# Nanobody design against a bacterial CMP/dCMP-type deaminase domain protein

The target is a bacterial protein with a CMP/dCMP-type deaminase domain, and the sequence used may be only part of it. The binding site combines a helix and a strand with neighbouring loops.

Target sequence: MAIVQGDPLYIEDQDKFFMSVAKTFATGSSHPIVPGGCILVRDRDIIGSGRSVLASCRVEVDCVAHCIASAAKNGTPTTGAVLYTTRYPFSAAVFQLHVLGLRKIVVLAHDWEAYYKDEFRRAARLARELAISIEPLFLDEDERFQTNTQAPRFDEKEKQFHDKDLYTALPAEEEQFPIERYIEHDDEPKKPDSDI

Starting nanobody (VHH): QVQLVESGGGLVQVGGSLRLSCVVSGSNFRFYPVGWYRQAPGKRREMVADINPLDGTNYAGSVKGRFTISRDNAKKTSYLQMNNVKPEDTGVYYCRLASTSSYWGQGTQVTVSS

The predicted pose of the binder on its target:
Amino acid sequence: MAIVQGDPLYIEDQDKFFMSVAKTFATGSSHPIVPGGCILVRDRDIIGSGRSVLASCRVEVDCVAHCIASAAKNGTPTTGAVLYTTRYPFSAAVFQLHVLGLRKIVVLAHDWEAYYKDEFRRAARLARELAISIEPLFLDEDERFQTNTQAPRFDEKEKQFHDKDLYTALPAEEEQFPIERYIEHDDEPKKPDSDI
Amino acid sequence: QVQLVESGGGLVQVGGSLRLSCVVSGSNFRFYPVGWYRQAPGKRREMVADINPLDGTNYAGSVKGRFTISRDNAKKTSYLQMNNVKPEDTGVYYCRLASTSSYWGQGTQVTVSS
């Protein structure tokens, strides 16, 4: 719990604020099933916002696509920006963010729907190939009260959180079960520790 | 550089009305929550009202139904409409822009006279 400046997890204070704004935009989402919200942040300033929309013709507008359009309308450079999103990005969004010059995505961690998991795994693979980090943000019970996001479930049988392969790293915890990393490719053998 | 400038304070009679303004510069204002706070002499600064980027509002119980917070993103301005003011509404009113740290204005004095 006591996380200080300089610790890799210390950025949670800034991340928590930015994610709280992303969650606010998610509350304005018109999507009846998977409401989502996101923001783009560059140099500690919000440069764009988006929310998922189900348009009148059954056209779904992804919150990341909406957010990119918002930043373009605002006229602010996107290189080096960070995406904060309440929903895991689709693979098309990951590619668009790469073209915009992003290298980091912060996702409000969620027990993701089975329907989307193959698509999210494709997005995670693409992000790794493009050197874009996808980092989870976990909220405690008090912070979750103000969000519709379902917290990730810890799998006691496997001693790990569900969907850990969707993230480049998990936050360190004081008492953490070992996490074994997969071998990614023939030329990058998996490290045997629990950093995943 | 983020700057906040409050205005519109002054003397108002009990039961009267007053509108405070807070002009914000140096930020992408539309994406940030804004709040109004007040401090009476010898008392702690207390929340009065806040408004999020989608115009969702919260009010302290002591002002609910009498005060209305609003924002105009085109003018980068937040307003606090104070109606049916009471002597206990007297104090210095501060505007706050919530970010990774808080930015505050210098405050504007409101004095309610009977």
């Amino acid at each position: 719990m006591a996380i200080v400046q300089g610790d890799p997890l210390y950025i949670e204070d800034q991340d928590k604020f930015f994610m709280s704004v992303a969650k606010t935009f998610a509350t304005g989402s018109s999507h009846p099933i998977v409401p989502g919200g996101c923001i783009l942040v560059r140099d500690r300033d919000i440069i764009g916002s988006g929310r998922s929309v189900l348009a009148s013709c059954r056209v779904e507008v992804d919150c990341v696509a909406h957010c990119i359009a918002s930043a373009a309308k605002n006229g602010t450079p996107t290189t080096g920006a960070v995406l904060y999103t309440t929903r895991y990005p689709f693979s098309a969004a990951v590619f668009q963010l790469h073209v915009l010059g992003l290298r980091k995505i912060v996702v409000l961690a969620h027990d993701w729907e089975a329907y989307y998991k193959d698509e999210f795994r494709r997005a995670a693979r693409l992000a790794r190939e493009l050197a874009i980090s996808i980092e989870p943000l976990f909220l405690d019970e008090d912070e979750r009260f103000q969000t519709n996001t379902q917290a990730p479930r810890f799998d006691e049988k496997e001693k790990q959180f569900h969907d850990k392969d969707l993230y480049t790293a998990l936050p360190a915890e004081e008492e953490q079960f070992p996490i074994e990393r997969y071998i990614e490719h023939d030329d990058e053998p998996k490290k045997p520790d629990s950093d995943i | 550089q983020v700057q906040l400038v409050e205005s519109g304070g002054g003397l108002v009679q009990v039961g009267g009305s007053l509108r405070l303004s807070c002009v914000v510069s140096g930020s992408n204002f539309r994406f940030y929550p804004v709040g109004w706070y007040r401090q009476a002499p010898g008392k702690r600064r207390e929340m009065v009202a806040d408004i999020n980027p989608l115009d969702g509002t919260n009010y302290a119980g002591s002002v609910k139904g009498r005060f209305t917070i609003s924002r105009d993103n085109a003018k980068k301005t937040s307003y606090l409409q104070m109606n049916n003011v009471k002597p206990e509404d007297t104090g210095v009113y501060y505007c706050r822009l919530a970010s990774t740290s808080s930015y505050w204005g210098q405050g504007t004095q409101v004095t309610v006279s009977s």

Numbering is sequential along each chain and follows no antibody scheme. Every structure and every change in binding described here is computed, not measured.

At the start, the binder's CDR1 lies along the target strand from D45 to S49. CDR2 meets the target helix at T24 and F25, and CDR3 meets it at Q14, F17 and F18. Each step mutates the incumbent, the best design so far, and is compared with it.

## Step 1: N28S + T100L

As a result of N28S + T100L, predicted affinity toward the target falls. In CDR1, N28 packs on target D45 and hydrogen-bonds to both D45 and the I46 backbone. The shorter serine keeps only the bond to D45. In CDR3, leucine retains threonine's packing on target Q14, F17 and F18 and also reaches R44. Weaker anchoring to the strand may outweigh that addition, though neither mutation is tested alone. The starting design stays.

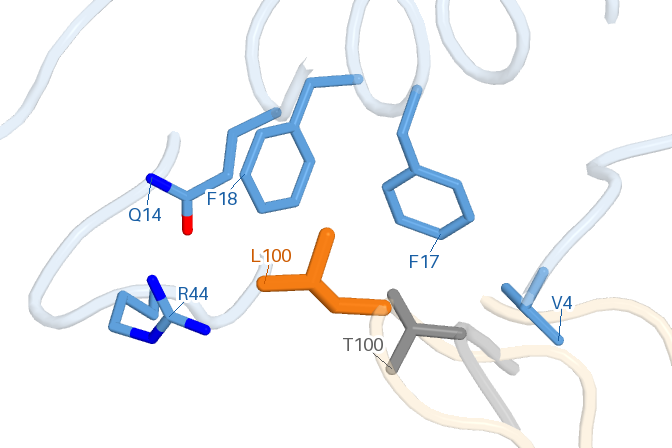
T100L near target Q14, F17, F18 and R44, with the old side chain gray, the new one orange and target residues blue. Only one of the repeated predictions is pictured each time, with dashes for its possible hydrogen bonds; the discussion ignores those that don't recur across predictions.

## Step 2: F31Y + L54H

For binding to the target, F31Y + L54H is predicted to be highly detrimental. F31 in CDR1 lies across target I46 to S49, and L54 in CDR2 packs on target T24 and F25. The variant cannot be placed reliably, so its contacts are unknown. Both mutations bring polar groups into nonpolar packing, and either could be responsible. Neither is kept.

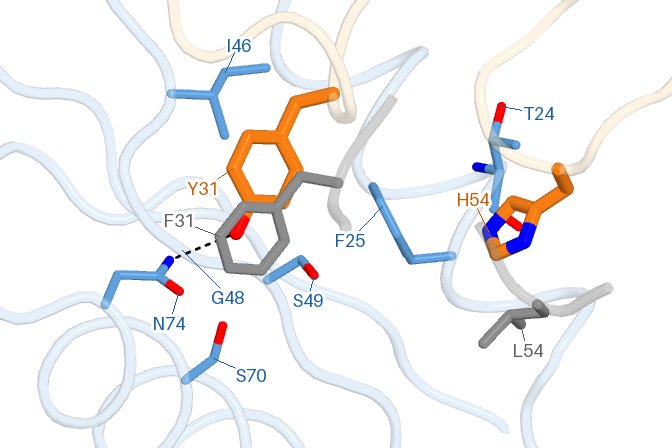
F31Y + L54H near target T24, F25, I46, G48 and S49.

## Step 3: L54T

Per the model, binding after L54T moves sharply downward relative to the incumbent. This mutation alone leaves the binding mode uncertain. Threonine is shorter and more polar than leucine, and probably covers target T24 and F25 poorly. A need for a hydrophobic side chain here would also fit the histidine result. L54 stays.

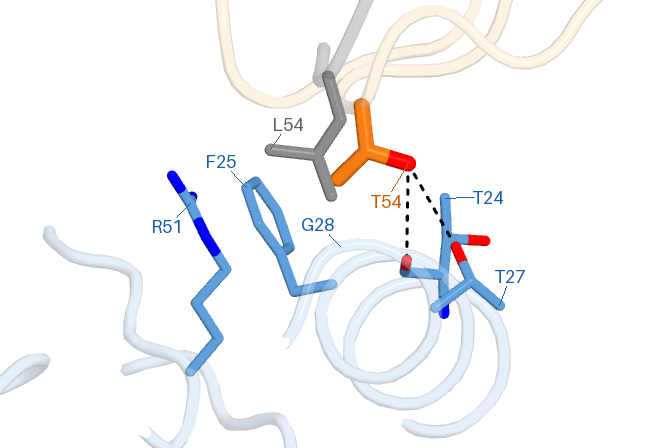
L54T near target T24, F25, T27 and G28.

## Step 4: N28P + F31W

Here's the takeaway for N28P + F31W: predicted binding deteriorates severely. No dependable pose emerges. Proline lacks the side-chain amide with which N28 can bond to target D45 and I46, and it constrains the loop. Tryptophan may be too bulky for F31's place against the strand. The two effects cannot be separated, and the pair is dropped.

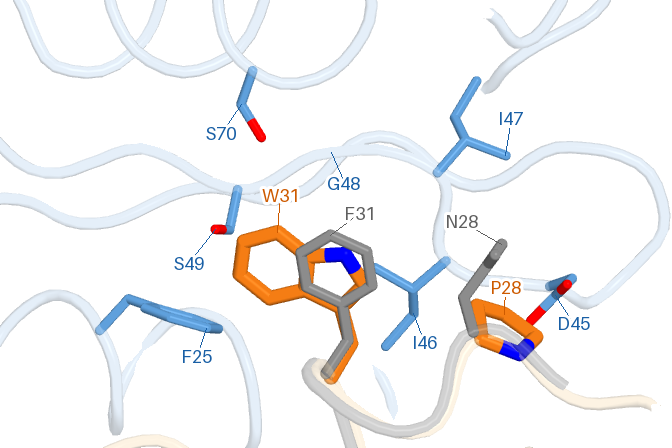
N28P + F31W laid onto the incumbent's pose, near target D45 to S49.

## Step 5: S99Y

As a result of S99Y, the design is predicted to gain affinity. S99 in CDR3 only grazes target F17, whereas tyrosine packs on F17 and F18 and hydrogen-bonds to R44. The binder's A98 also comes to rest on F17. In this background, a ring with a polar tip appears to suit a pair of phenylalanines bordered by an arginine. The variant becomes the incumbent.

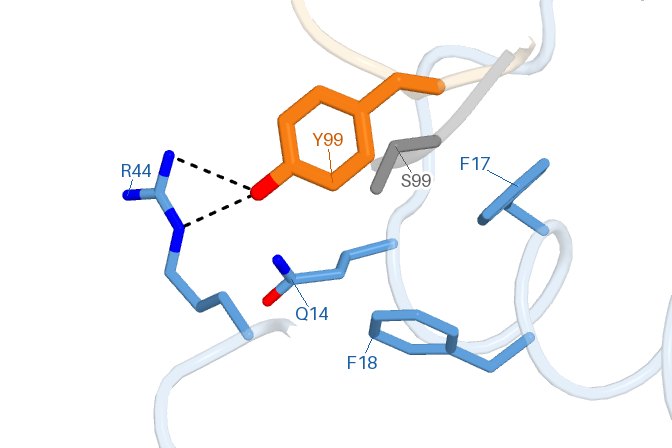
S99Y near target Q14, F17, F18 and R44, with the old binder laid onto the new pose.

## Step 6: Y32F

For binding to the target, Y32F is expected to be very damaging. Y32 in CDR1 packs on target F17 and I46 and hydrogen-bonds to D45 and the I46 backbone. Phenylalanine removes only the hydroxyl, yet the complex can no longer be modelled with confidence. The hydroxyl's bonds therefore seem central to holding CDR1 on the strand. Y32 stays.

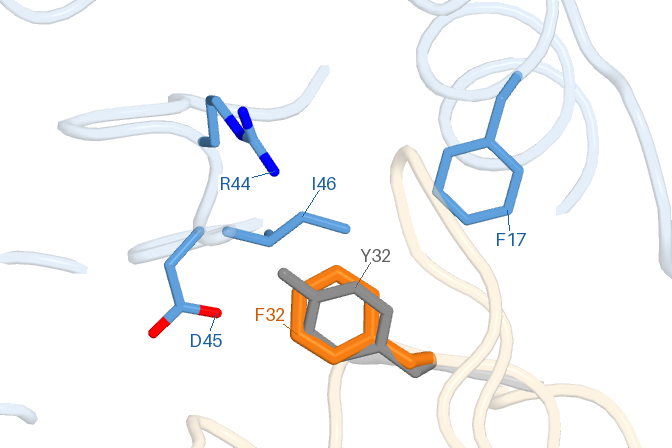
Y32F laid onto the incumbent's pose, near target F17, D45 and I46.

## Step 7: Y32V

Per the model, Y32V sends binding far below the incumbent's. The binder again has no reliable placement. Valine lacks the hydroxyl and is probably too short to bridge target F17 and I46, so hydrophobic character alone appears insufficient. The mutation is dropped.

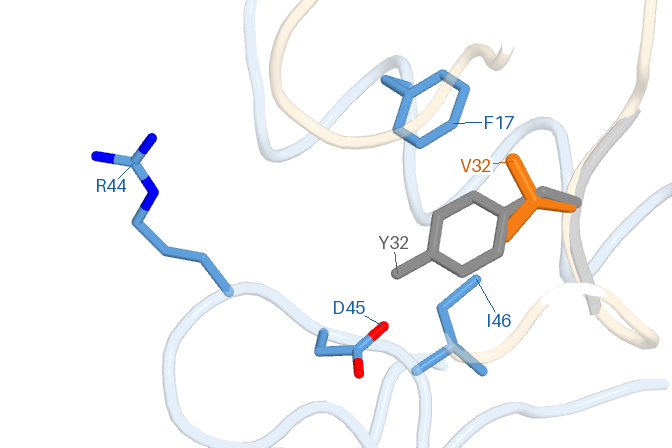
Y32V laid onto the incumbent's pose, near target F17, D45 and I46.

## Step 8: Y32R

The takeaway for Y32R is that computed binding deteriorates steeply. Arginine could in principle pair with target D45, but no convincing pose results. It is long and flexible, and would bring positive charge near target R44. Together, these substitutions suggest that the position needs a hydroxyl held in place by a rigid ring. The incumbent keeps its tyrosine.

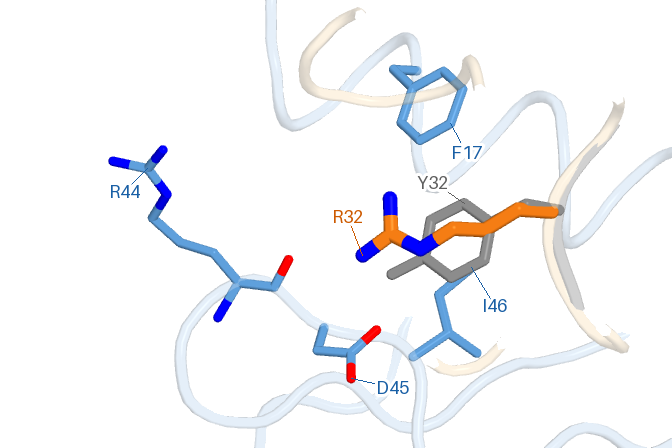
Y32R laid onto the incumbent's pose, near target F17, R44, D45 and I46.

## Step 9: F31I

As a result of F31I, much of the predicted affinity is lost. Isoleucine is still hydrophobic, but the variant's orientation is unresolved. A flat phenyl ring can lie close to the strand at target G48, which has no side chain, and a branched residue probably cannot. Shape seems to matter as well as hydrophobicity, consistent with the tyrosine and tryptophan variants. F31 stays.

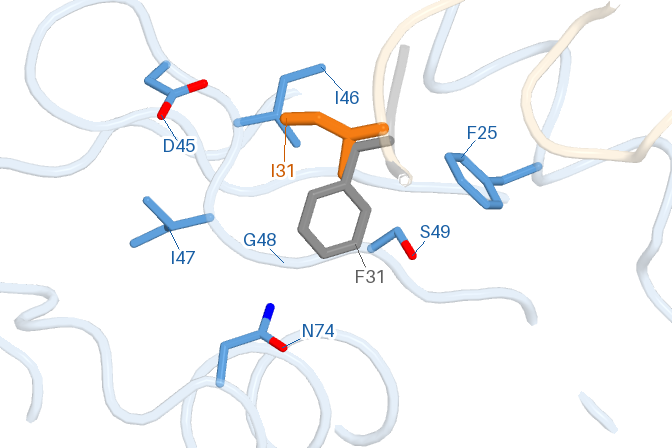
F31I laid onto the incumbent's pose, near target I46 to S49.

## Step 10: V34I + G35M

For binding to the target, V34I + G35M is predicted to be detrimental. Both original CDR1 residues brush target L9. Methionine now packs on it, but isoleucine makes no lasting contact. Elsewhere, binder D50 loses its packing on L9 and binder W104 loses target V4. The added bulk may displace the target's N-terminal loop, costing more than it gains. The incumbent is unchanged.

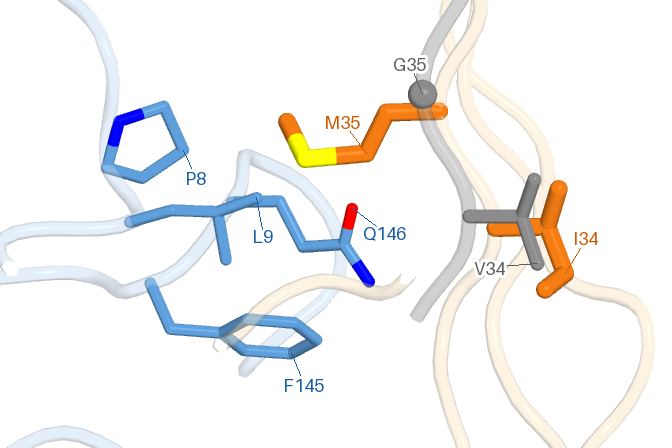
V34I + G35M near target P8, L9 and F145.

## Step 11: S27H + T100I

Per the model, binding after S27H + T100I moves far downward. Beforehand, S27 in CDR1 skims target D45, and T100 packs on target Q14 and F17. The variant yields no trustworthy pose, and the old contacts do not explain so large a drop or show which mutation causes it. Both are discarded.

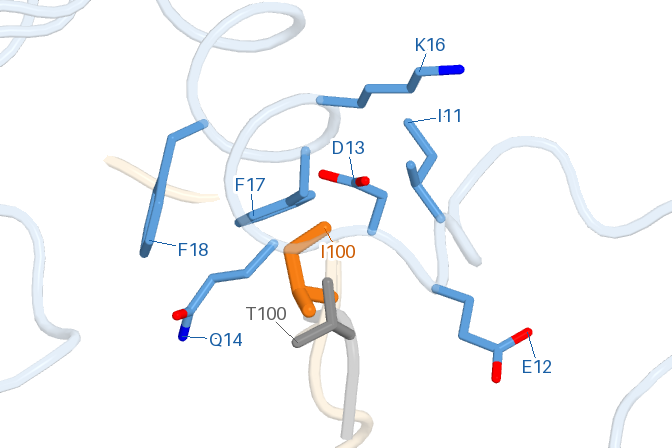
T100I laid onto the incumbent's pose, near target Q14, F17 and F18.

## Step 12: S101G + Y103L

Here's the takeaway for S101G + Y103L: modelled binding holds about steady. Neither CDR3 position has a persistent target contact beforehand. Afterwards, glycine only grazes target Y10 and leucine remains unengaged. These side chains appear peripheral to the interface, and the incumbent stays.

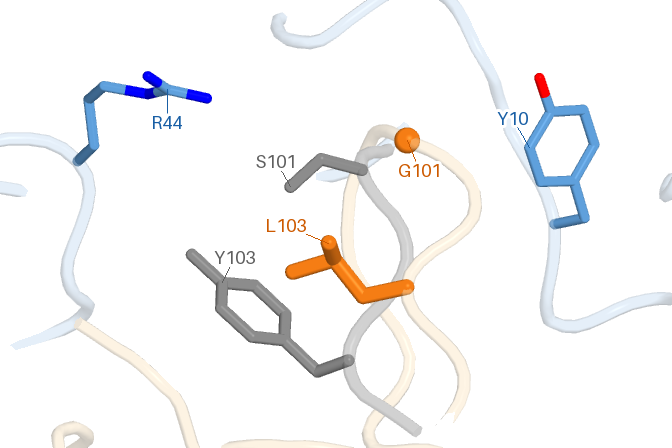
S101G + Y103L near target Y10 and R44.

## Step 13: S27L + T100W

As a result of S27L + T100W, predicted affinity rises. Leucine turns a marginal contact with target D45 into steady packing. At binder position 100, tryptophan packs on target R44, where threonine packs on Q14 and F17. An indole ring is a good partner for arginine's flat, charged end, and leucine can cover the carbon portion of aspartate. Either or both may provide the gain. The pair enters the incumbent, joining Y99.

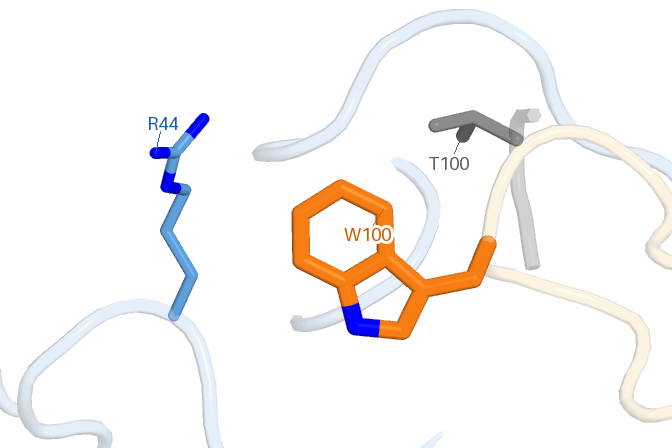
T100W near target R44, with the old binder laid onto the new pose.

## Step 14: L27S + G56I

For binding to the target, L27S + G56I is computed to be unfavorable. Restoring serine reduces the packing on target D45 to a passing touch. Position 56 in CDR2 has no stable target contact as either glycine or isoleucine. This suggests that L27 contributes, although replacing a glycine could also strain CDR2. L27 and G56 stay.

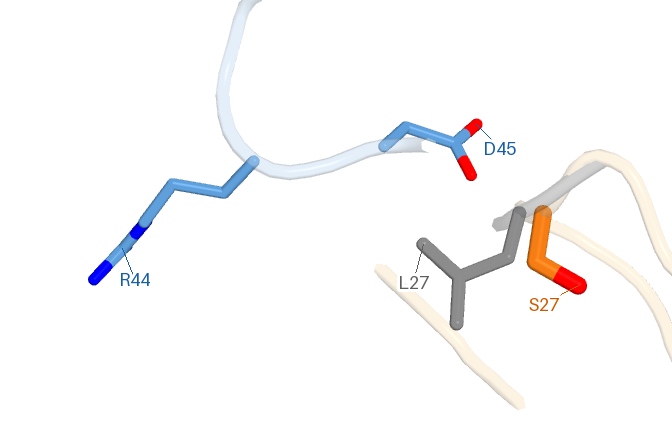
L27S near target R44 and D45.

## Step 15: P53L + A98F

Per the model, P53L + A98F moves binding steeply downward from the incumbent. P53 in CDR2 packs on target F25, and A98 in CDR3 on target L9. The variant has no well-defined pose. Losing proline may loosen CDR2, while phenylalanine may overfill a space that suits a methyl group. Neither explanation is isolated, and both mutations are dropped.

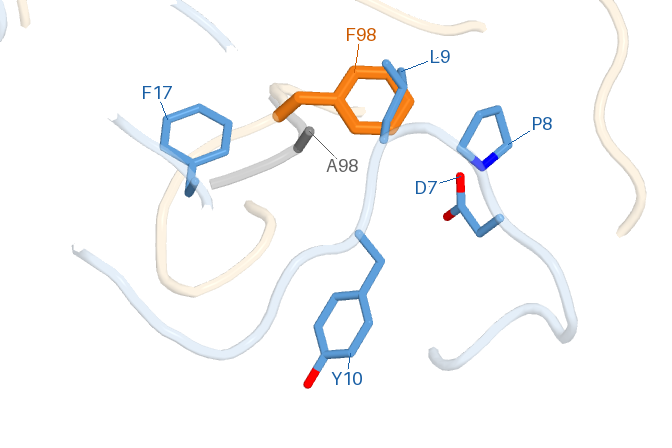
A98F laid onto the incumbent's pose, near target P8, L9, Y10 and F17.

## Step 16: N28I + F31M

The takeaway for N28I + F31M is a large deterioration in predicted binding. In the incumbent, N28 bonds to target D45 through both backbone and side chain, and to the I46 backbone, while F31 covers the strand. The variant cannot be positioned with confidence. Isoleucine offers no side-chain hydrogen bonds and methionine no flat ring, so both anchors plausibly suffer. The incumbent stays.

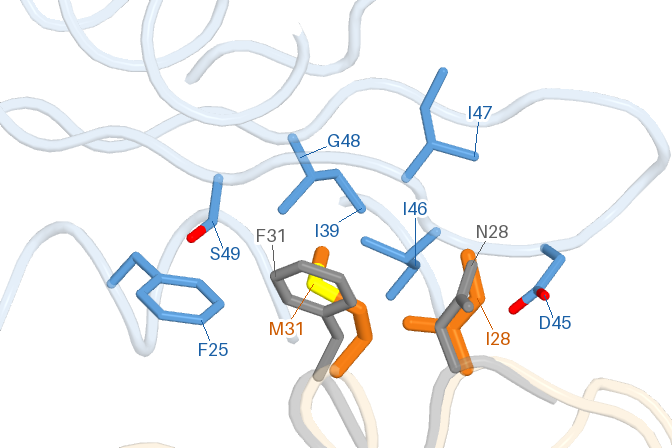
N28I + F31M laid onto the incumbent's pose, near target D45 to S49.

## Step 17: D50I + Y99S

As a result of D50I + Y99S, the model predicts a gain in affinity. In CDR2, D50 packs on target L9, while isoleucine covers both P8 and L9. Position 99 gives up tyrosine's hydrogen bond to target Q14 and its packing on Q14, F17 and F18. Serine instead forms backbone-to-backbone hydrogen bonds with target L9 and I11. Binder Y37 also gains packing on target P8, A98 on F145, and W100 on E12.

Removing a charge beside the nonpolar P8 and L9 may help the target's N-terminal loop settle against CDR3. Tyrosine helps at position 99 in step 5, so the best residue there seems to depend on its neighbours, including I50 and W100. Neither mutation can be credited alone, and both are kept.

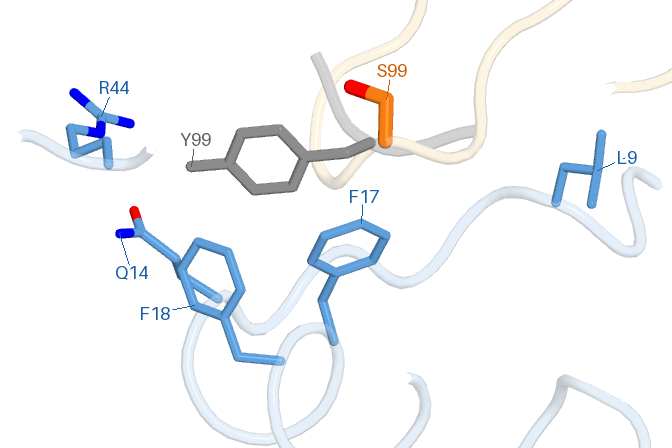
Y99S near target L9, Q14, F17, F18 and R44.

## The best design

The step 17 design is the best overall, with a confidently modelled interface and predicted binding far better than the start. It carries S27L + D50I + T100W, with position 99 back at serine.

Final sequence: QVQLVESGGGLVQVGGSLRLSCVVSGLNFRFYPVGWYRQAPGKRREMVAIINPLDGTNYAGSVKGRFTISRDNAKKTSYLQMNNVKPEDTGVYYCRLASWSSYWGQGTQVTVSS

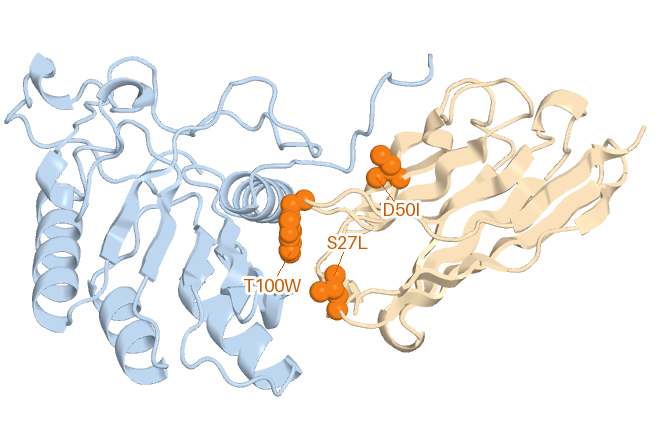
The final complex, with the target pale blue, the binder pale orange and side chains that differ from the start as orange spheres.

## What this target wants from a binder

On the target strand from D45 to S49, the predictions favor a closely fitted CDR1. Binder Y32 supplies a ring and a hydrogen-bonding hydroxyl, and F31 a flat hydrophobic face. N28 adds polar anchoring and L27 packs on D45, though the evidence for these two comes from paired mutations.

On the target helix, the predictions favor nonpolar P53 and L54 against F25. A large aromatic at binder position 100 also fits, with the final W100 spanning target E12, Q14, F17, F18 and R44.

At the target's N-terminal loop, the favored design places hydrophobic I50 on P8 and L9, keeps A98 small, and pairs the S99 backbone with L9 and I11. Binder Y37 hydrogen-bonds to target D7 and R96 forms a salt bridge with it, but neither position is varied.

The predictions argue most clearly against replacing Y32, putting a branched residue at 31, or putting a short polar one at 54. Paired mutations also caution against losing the N28 amide or P53, and against added bulk at 34, 35 or 98. Positions 101 and 103 appear tolerant, with little gain predicted from the changes tried.